Mutating a minibinder against an SLH domain-containing protein

A phenylalanine on a target loop offers its aromatic ring to a binder. It belongs to an SLH domain-containing protein from an unclassified Leptolyngbya, paired here with an 80-residue minibinder. None of these binders has been made or assayed; all structures and binding effects are predictions.

Target sequence: MQGDDAGRFNPAQPMTRAQFAALVSRAFTPAPRRPAQLFRDVPAGYWGGSAIQTAYRGGFLSGFPDQTFGPENPLLRAQVWVALISGLALLPNQPGNLRLLERYRDRATIPDYAVNAIAKATQLSLVVNVPDIAQLNPNRVASRADVCAAVYQALVLQLRAARIDNPFIVRP

Starting binder: MLTAQERFDKLAEKLRKFFSEKFGDDFKLFPDPYYGSIMVKHKGKFIVMAALSKNKSGRVRQYFYNDVDEELKEEIKKAV

The predicted pose of the binder on its target:
């Protein structure tokens, strides 16, 4: 992934929904699980259109009720984990173990829609909290670094990347 | 009785009115009607996310990012 004020990657920069779609499409090449949908705000020729369809059809991201996608919207950290759990169909036959959330000092701030997914992400070592492992910050705008850390852990889970010794990876 | 979508639209209108009056054209709203939240960007930085509470009365929660002074926080809380 290449970000550029003049062409350079900036790991602290927010990642848009379209950029996330591009990343997960490349990282996971998801198979379609539902039909394509036209989005009023993703016109023909939009740079991310193909990746948006791949991520949408693969179950990583949903469209909005008004038939838009919000391609330039940021993602929250909580939403990154929701998207990975959904798109990769992780732990599909069980609820998340909510006791795992007790490790997060800010667990009360987890939005209801993300509770189950974050519990599953914790169980699977997908959560990386920098600089404080006990601070989830689920409502913080996800940086490019946040997204890459979570995606890398998902690749480790798939045996497609080597485990790394990172003290900020939350263990179950 | 308002639907969830109508509550969301009202929140968007309150935020648009407030930030137009406060910052003129120097802001942008990023609505997420799927999750019931709206993020606000000013001068290239996100300053607040307003989110509808689904469990009670449609109360609006605000999550402030680090650059917002306390007076502005209070004005935003009153506007929504």
């Amino acid at each position: 992934m290449q970000g550029d004020d003049a062409g350079r990657f900036n790991p602290a920069q927010p990642m848009t929904r379209a950029q996330f779609a591009a990343l997960v499409s490349r990282a996971f090449t998801p198979a379609p699980r539902r039909p394509a949908q036209l989005f009023r705000d993703v016109p023909a020729g939009y740079w991310g259109g193909s990746a948006i369809q791949t991520a949408y059809r693969g179950g990583f991201l949903s469209g909005f009720p008004d038939q838009t996608f919000g391609p330039e919207n940021p993602l929250l950290r909580a939403q990154v984990w929701v998207a990975l759990i959904s798109g990769l169909a992780l732990l599909p036959n069980q609820p998340g173990n909510l006791r795992l959330l007790e490790r997060y000092r800010d667990r009360a701030t987890i939005p209801d829609y993300a509770v189950n997914a974050i519990a599953k992400a914790t169980q699977l070592s997908l959560v990386v909290n920098v600089p404080d492992i006990a601070q989830l910050n689920p409502n913080r705008v996800a940086s490019r670094a946040d997204v890459c850390a979570a995606v890398y852990q998902a690749l480790v889970l798939q045996l497609r990347a080597a485990r790394i010794d990172n003290p900020f990876i939350v263990r179950p | 009785m308002l639907t969830a979508q109508e509550r969301f639209d009202k929140l968007a209108e309150k935020l648009r009115k407030f930030f137009s009056e406060k910052f003129g054209d120097d802001f942008k709203l990023f609505p997420d009607p799927y999750y019931g939240s709206i993020m606000v960007k000013h001068k290239g930085k996100f300053i607040v996310m307003a989110a509808l509470s689904k469990n009670k009365s449609g109360r609006v929660r605000q999550y402030f990012y680090n650059d917002v002074d306390e007076e502005l926080k209070e004005e935003i809380k009153k506007a929504v």

That ring, the target's Phe64, meets binder residues Asp32, Pro33 and Tyr34, while the binder's strands lie against target residues including Pro74, Leu76, Asn139 and Val141. Every mutation is in the binder, and each mutant derives from the parent sequence, the best design so far.

What happens with p.Met39Leu in the second strand and p.Tyr65Phe in the fourth?

Result: Predicted binding is weaker. Leu39 keeps methionine's contacts with target Pro74, Leu76 and Val141. Phe65, however, lacks the hydroxyl that bonds to the target's Asn139 backbone; it leaves Val141 and only grazes Asn139 and Arg140. Binder Phe30 also loses target Glu72. Position 65 is the likelier cause, though neither mutation is isolated.

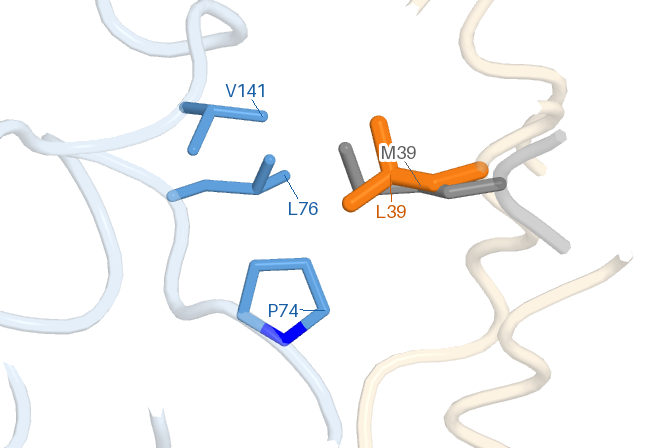
The p.Met39Leu site, with the old side chain gray, the new one orange, and target Pro74, Leu76 and Val141 blue. The close-ups each come from a single predicted structure, whose polar contacts are dashed; the description keeps to bonds found in a majority of the models.

What if p.Tyr65Phe comes with p.Ala51Leu in the third strand and p.Ser53Glu in the following loop?

Result: This mutant comes out far behind in the prediction. Ala51 and Ser53 have no steady target contacts; Leu51 just brushes the target's Pro111 and Tyr113, and Glu53 brings negative charge near its Asp112. Phe65 again loses the hydrogen bond and close packing, apparently with little gained in return.

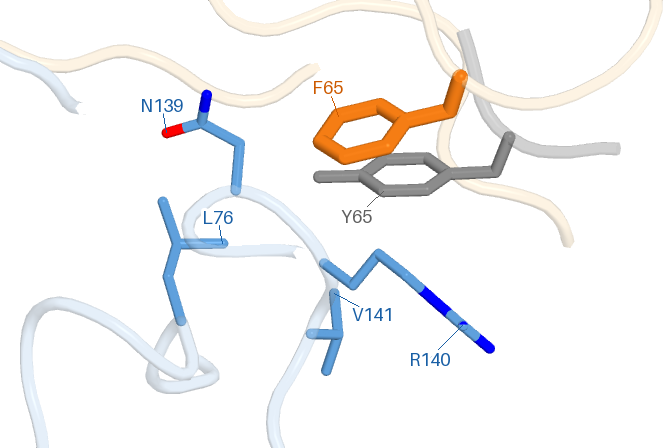
Mutation p.Tyr65Phe beside target Leu76, Asn139, Arg140 and Val141.

How do the strand mutations p.Ser37Asp, p.Gln62Leu and p.Tyr63Phe fare?

Result: The combination is predicted to be about neutral, and is not kept. Asp37 gains a hydrogen bond to target Gln79, position 62 stays out of contact, and Phe63 rests on target Asn139 as tyrosine does. The new bond brings no evident net benefit.

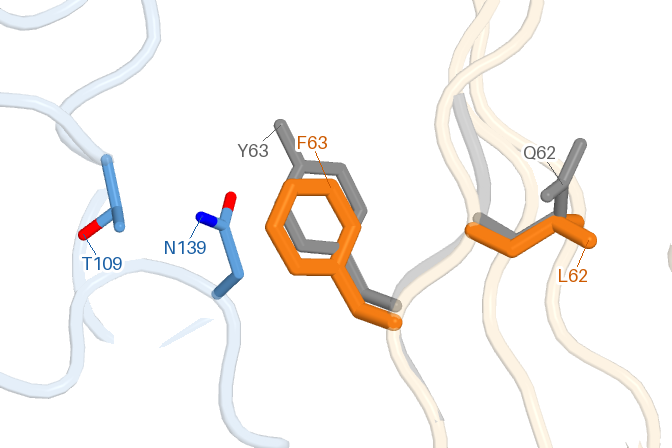
Mutations p.Tyr63Phe and p.Gln62Leu with target Thr109 and Asn139.

What about p.Tyr35Leu, in the loop after the first strand, with p.Tyr65Phe?

Result: The calculation strongly disfavors the pair and cannot place the binder reliably. In the parent sequence, Tyr35 lies against target Gln79 and Tyr113. A smaller leucine may cover that surface poorly, compounding the loss of the Tyr65 hydroxyl.

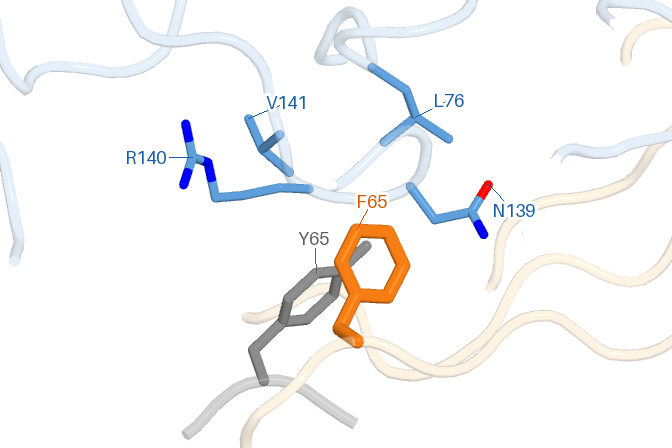
The p.Tyr65Phe site among target Leu76, Asn139, Arg140 and Val141.

Where does combining p.Ser37Asp, p.Tyr63Phe and p.Tyr65Phe lead?

Result: Predicted affinity is far lower, with no dependable model of the complex. Both binder tyrosines that touch target Asn139 lose their hydroxyls. The neutral mutant shares the first two mutations, so suspicion falls on position 65, although that mutant also carries Leu62.

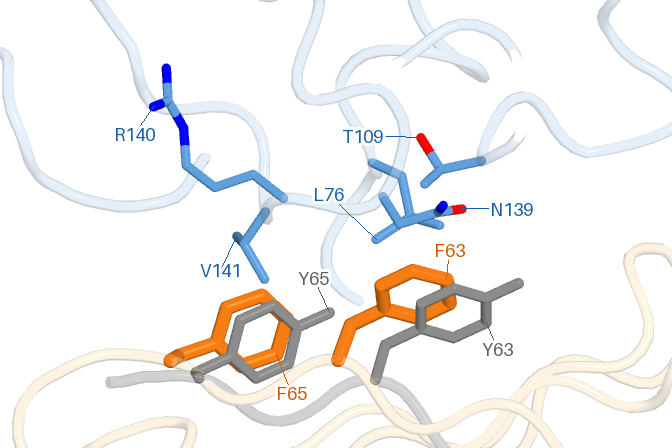
Mutations p.Tyr65Phe and p.Tyr63Phe near target Thr109, Asn139, Arg140 and Val141.

What do p.Ala51Leu and p.Ser53Glu do as a pair?

Result: Predicted binding is stronger, and this mutant becomes the parent sequence. Two previously idle positions now reach the target: Leu51 settles on Pro111, and Glu53 lies against Asp112 and hydrogen-bonds to its backbone. Binder Tyr35 adds target Val82, and binder Arg61 bonds to the target's Ala108 backbone. These gains plausibly outweigh repulsion between the two acids. The earlier mutant carrying this pair differs only by p.Tyr65Phe, which isolates that mutation as costly in this background.

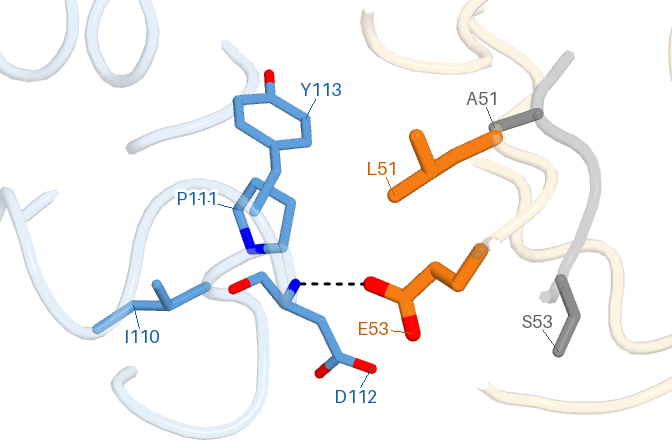
Mutations p.Ser53Glu and p.Ala51Leu with target Ile110, Pro111, Asp112 and Tyr113.

How does this parent sequence respond to p.Tyr35Leu, p.Tyr63Phe and p.Tyr65Phe?

Result: The set is predicted to be highly deleterious, leaving the binding geometry uncertain. It removes the Tyr35 ring, which now spans target Gln79, Val82 and Tyr113, and two hydroxyls near target Asn139. Either loss could contribute.

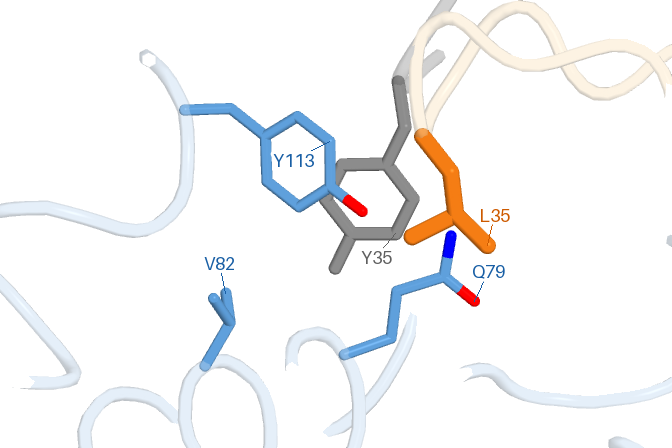
Mutation p.Tyr35Leu overlaid on the parent's pose, with target Gln79, Val82 and Tyr113.

And if p.Tyr63Phe and p.Tyr65Phe accompany the loop mutation p.Arg59Glu?

Result: The mutant comes out ahead in the prediction, and all three mutations enter the parent sequence. The contacts do not explain why. Neither residue at 59 steadily touches the target, and Phe63 keeps target Thr109 and Asn139. Phe65 sits against target Asn139 and Arg140 but gives up the hydrogen bond and Val141, while binder Met39 loses target Leu76. Charge reversal at 59 might act indirectly. Evidently the Tyr65 hydroxyl is dispensable in some settings, which makes Leu35 a stronger suspect in the preceding mutant.

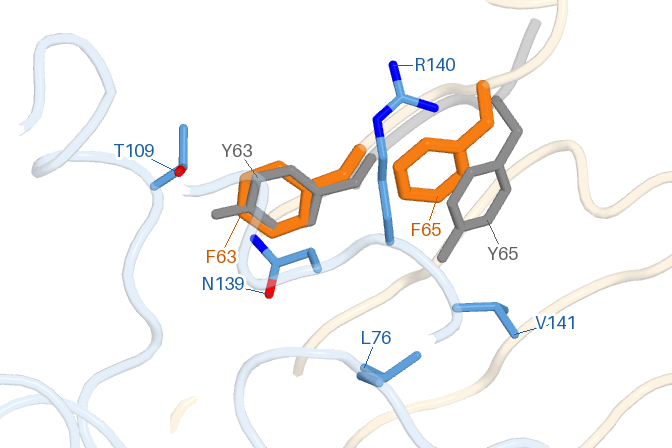
The p.Tyr65Phe and p.Tyr63Phe sites with target Thr109, Asn139, Arg140 and Val141.

What follows from p.Pro31Lys in the first strand together with p.Met39Leu?

Result: Predicted binding is much weaker, and no trustworthy arrangement emerges. In the parent sequence, Pro31 makes a backbone hydrogen bond to target Asn73, and Met39 touches target Val141. Lysine could make the same bond, but lacks the rigidity that may position the neighboring loop. Branched leucine may also fit less readily than flexible methionine.

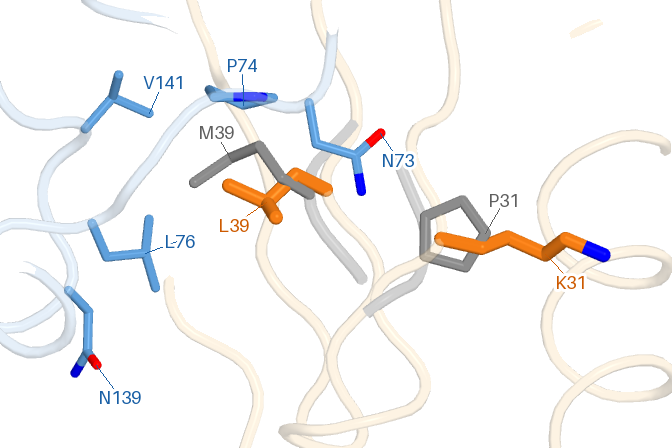
Mutations p.Met39Leu and p.Pro31Lys with target Asn73, Pro74, Leu76 and Val141.

What is the effect of p.Ser37Asp with p.Ile76Val in the second helix?

Result: The pair is heavily disfavored by the calculation, which yields no reliable contacts. Binder Ile76 has no steady target contact, while Ser37 lightly touches target Leu76 and Gln79. A carboxylate may be awkward beside that leucine in this parent sequence, or valine may loosen the binder's own packing.

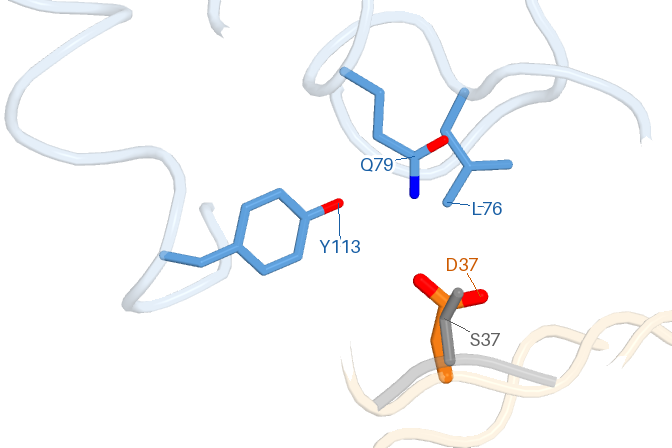
Mutation p.Ser37Asp overlaid on the parent's pose, with target Leu76, Gln79 and Tyr113.

How do p.Pro31Lys, p.Ser37Asp and p.Ile38Val behave together?

Result: Predicted affinity is much lower, and the binder's placement is unresolved. Ile38, in the second strand, makes no lasting target contact, so any effect there is probably indirect. The other mutations alter positions next to target Asn73, Leu76 and Gln79.

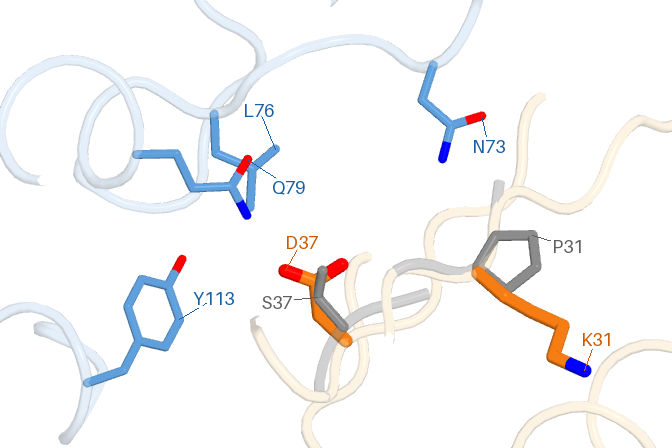
Mutations p.Ser37Asp and p.Pro31Lys on the parent's pose, with target Asn73, Leu76 and Gln79.

What if p.Pro31Lys and p.Ser37Asp are joined by p.Met49Asn in the third strand?

Result: This mutant falls far behind in the prediction, without a credible bound structure. Met49 lies against target Leu76 and Asn139, and a shorter, polar asparagine would presumably cover the leucine poorly. Its share of the loss is unknown.

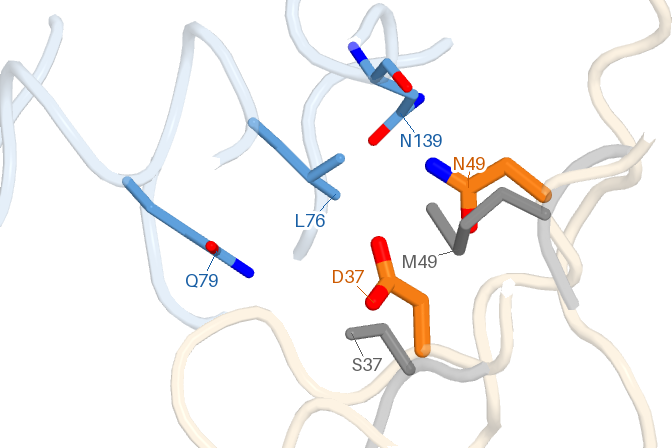
Mutations p.Met49Asn and p.Ser37Asp on the parent's pose, with target Leu76, Gln79 and Asn139.

What do p.Pro31Lys and p.Ser37Asp do by themselves?

Result: They are predicted to be severely deleterious, again leaving the complex ill defined. Replacing the proline by target Asn73 and the serine by target Gln79 is sufficient for a large loss, so the previous two mutants say little about Val38 or Asn49.

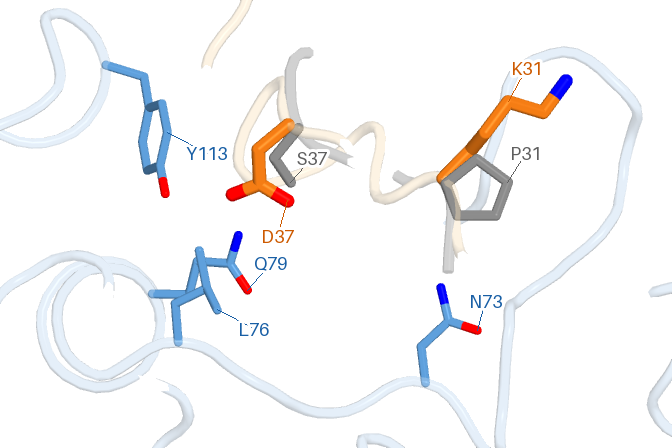
The p.Ser37Asp and p.Pro31Lys sites on the parent's pose, beside target Asn73, Leu76 and Gln79.

How does p.Ser37Asp fare alongside p.Asp9Glu in the first helix?

Result: Predicted binding is far weaker, and the new contacts cannot be read with confidence. Position 9 keeps its charge and has no steady target contact in the parent sequence. That points toward Asp37, near target Leu76 and Gln79, though its presence in the neutral mutant suggests that any cost depends on context.

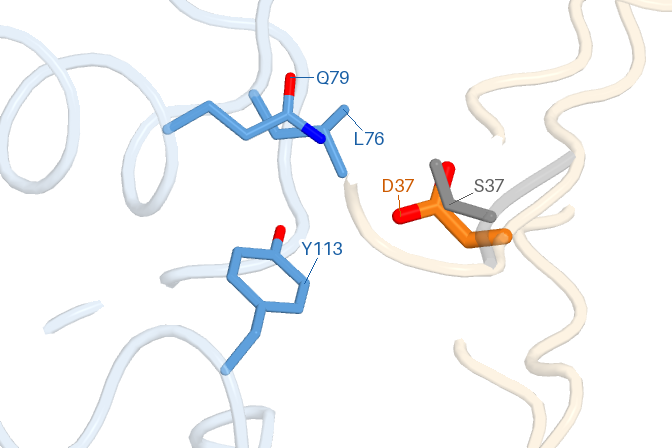
The p.Ser37Asp site on the parent's pose, beside target Leu76, Gln79 and Tyr113.

What comes of the loop mutations p.Pro33Leu and p.Tyr35Val?

Result: The calculation strongly disfavors them and settles on no convincing complex. Pro33 nestles against target Phe64 and Pro65, and Tyr35 covers target Gln79, Val82 and Tyr113. Leucine relaxes the backbone and valine has less reach, so hydrophobic character alone probably cannot replace these shapes.

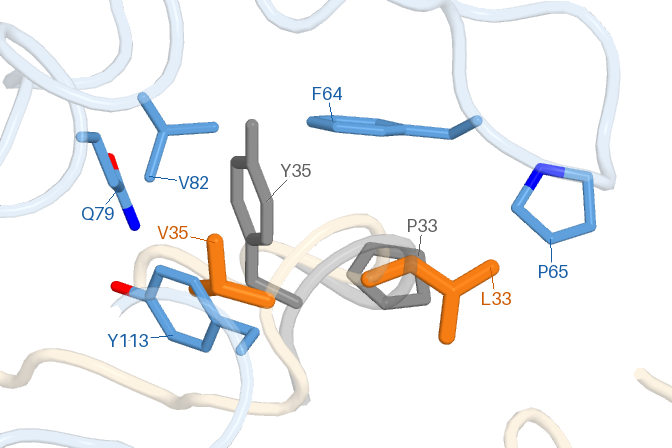
Mutations p.Tyr35Val and p.Pro33Leu on the parent's pose, with target Phe64, Pro65, Gln79, Val82 and Tyr113.

The best design overall carries p.Ala51Leu, p.Ser53Glu, p.Arg59Glu, p.Tyr63Phe and p.Tyr65Phe. It comes out far ahead of the start in the prediction, with a confidently modelled interface.

Final binder: MLTAQERFDKLAEKLRKFFSEKFGDDFKLFPDPYYGSIMVKHKGKFIVMALLEKNKSGEVRQFFFNDVDEELKEEIKKAV

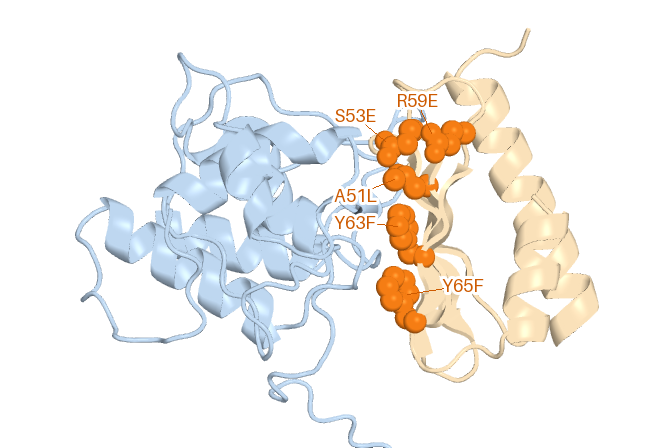
The final complex, with the target pale blue, the binder pale orange, and side chains that differ from the start as orange spheres.

What, then, does this target want? The predictions favor a binder segment rich in rings: Phe30 and Pro31 at target Asn73, Pro33 and Tyr34 with Asp32 around target Phe64, and Tyr35 across target Gln79, Val82 and Tyr113. Nonpolar Met39, Phe46 and Met49 on the binder's strands together cover the target's Pro14, Pro74, Leu76 and Val141.

They also favor reaching the target's stretch from Ala108 to Asp112, with hydrophobic Leu51 for packing and long, polar Glu53 and Arg61 for bonds to its backbone. Aromatic rings at binder positions 63 and 65 suit the area around target Asn139, though Phe65 is favored only in the design that also has Glu59 and Phe63. The calculations argue against removing that hydroxyl in the other settings tried, and against combinations that replace the binder's Pro31, Pro33 or Met39, shrink Tyr35, or add Asp37 to the final design, although those combinations leave each mutation's own share uncertain.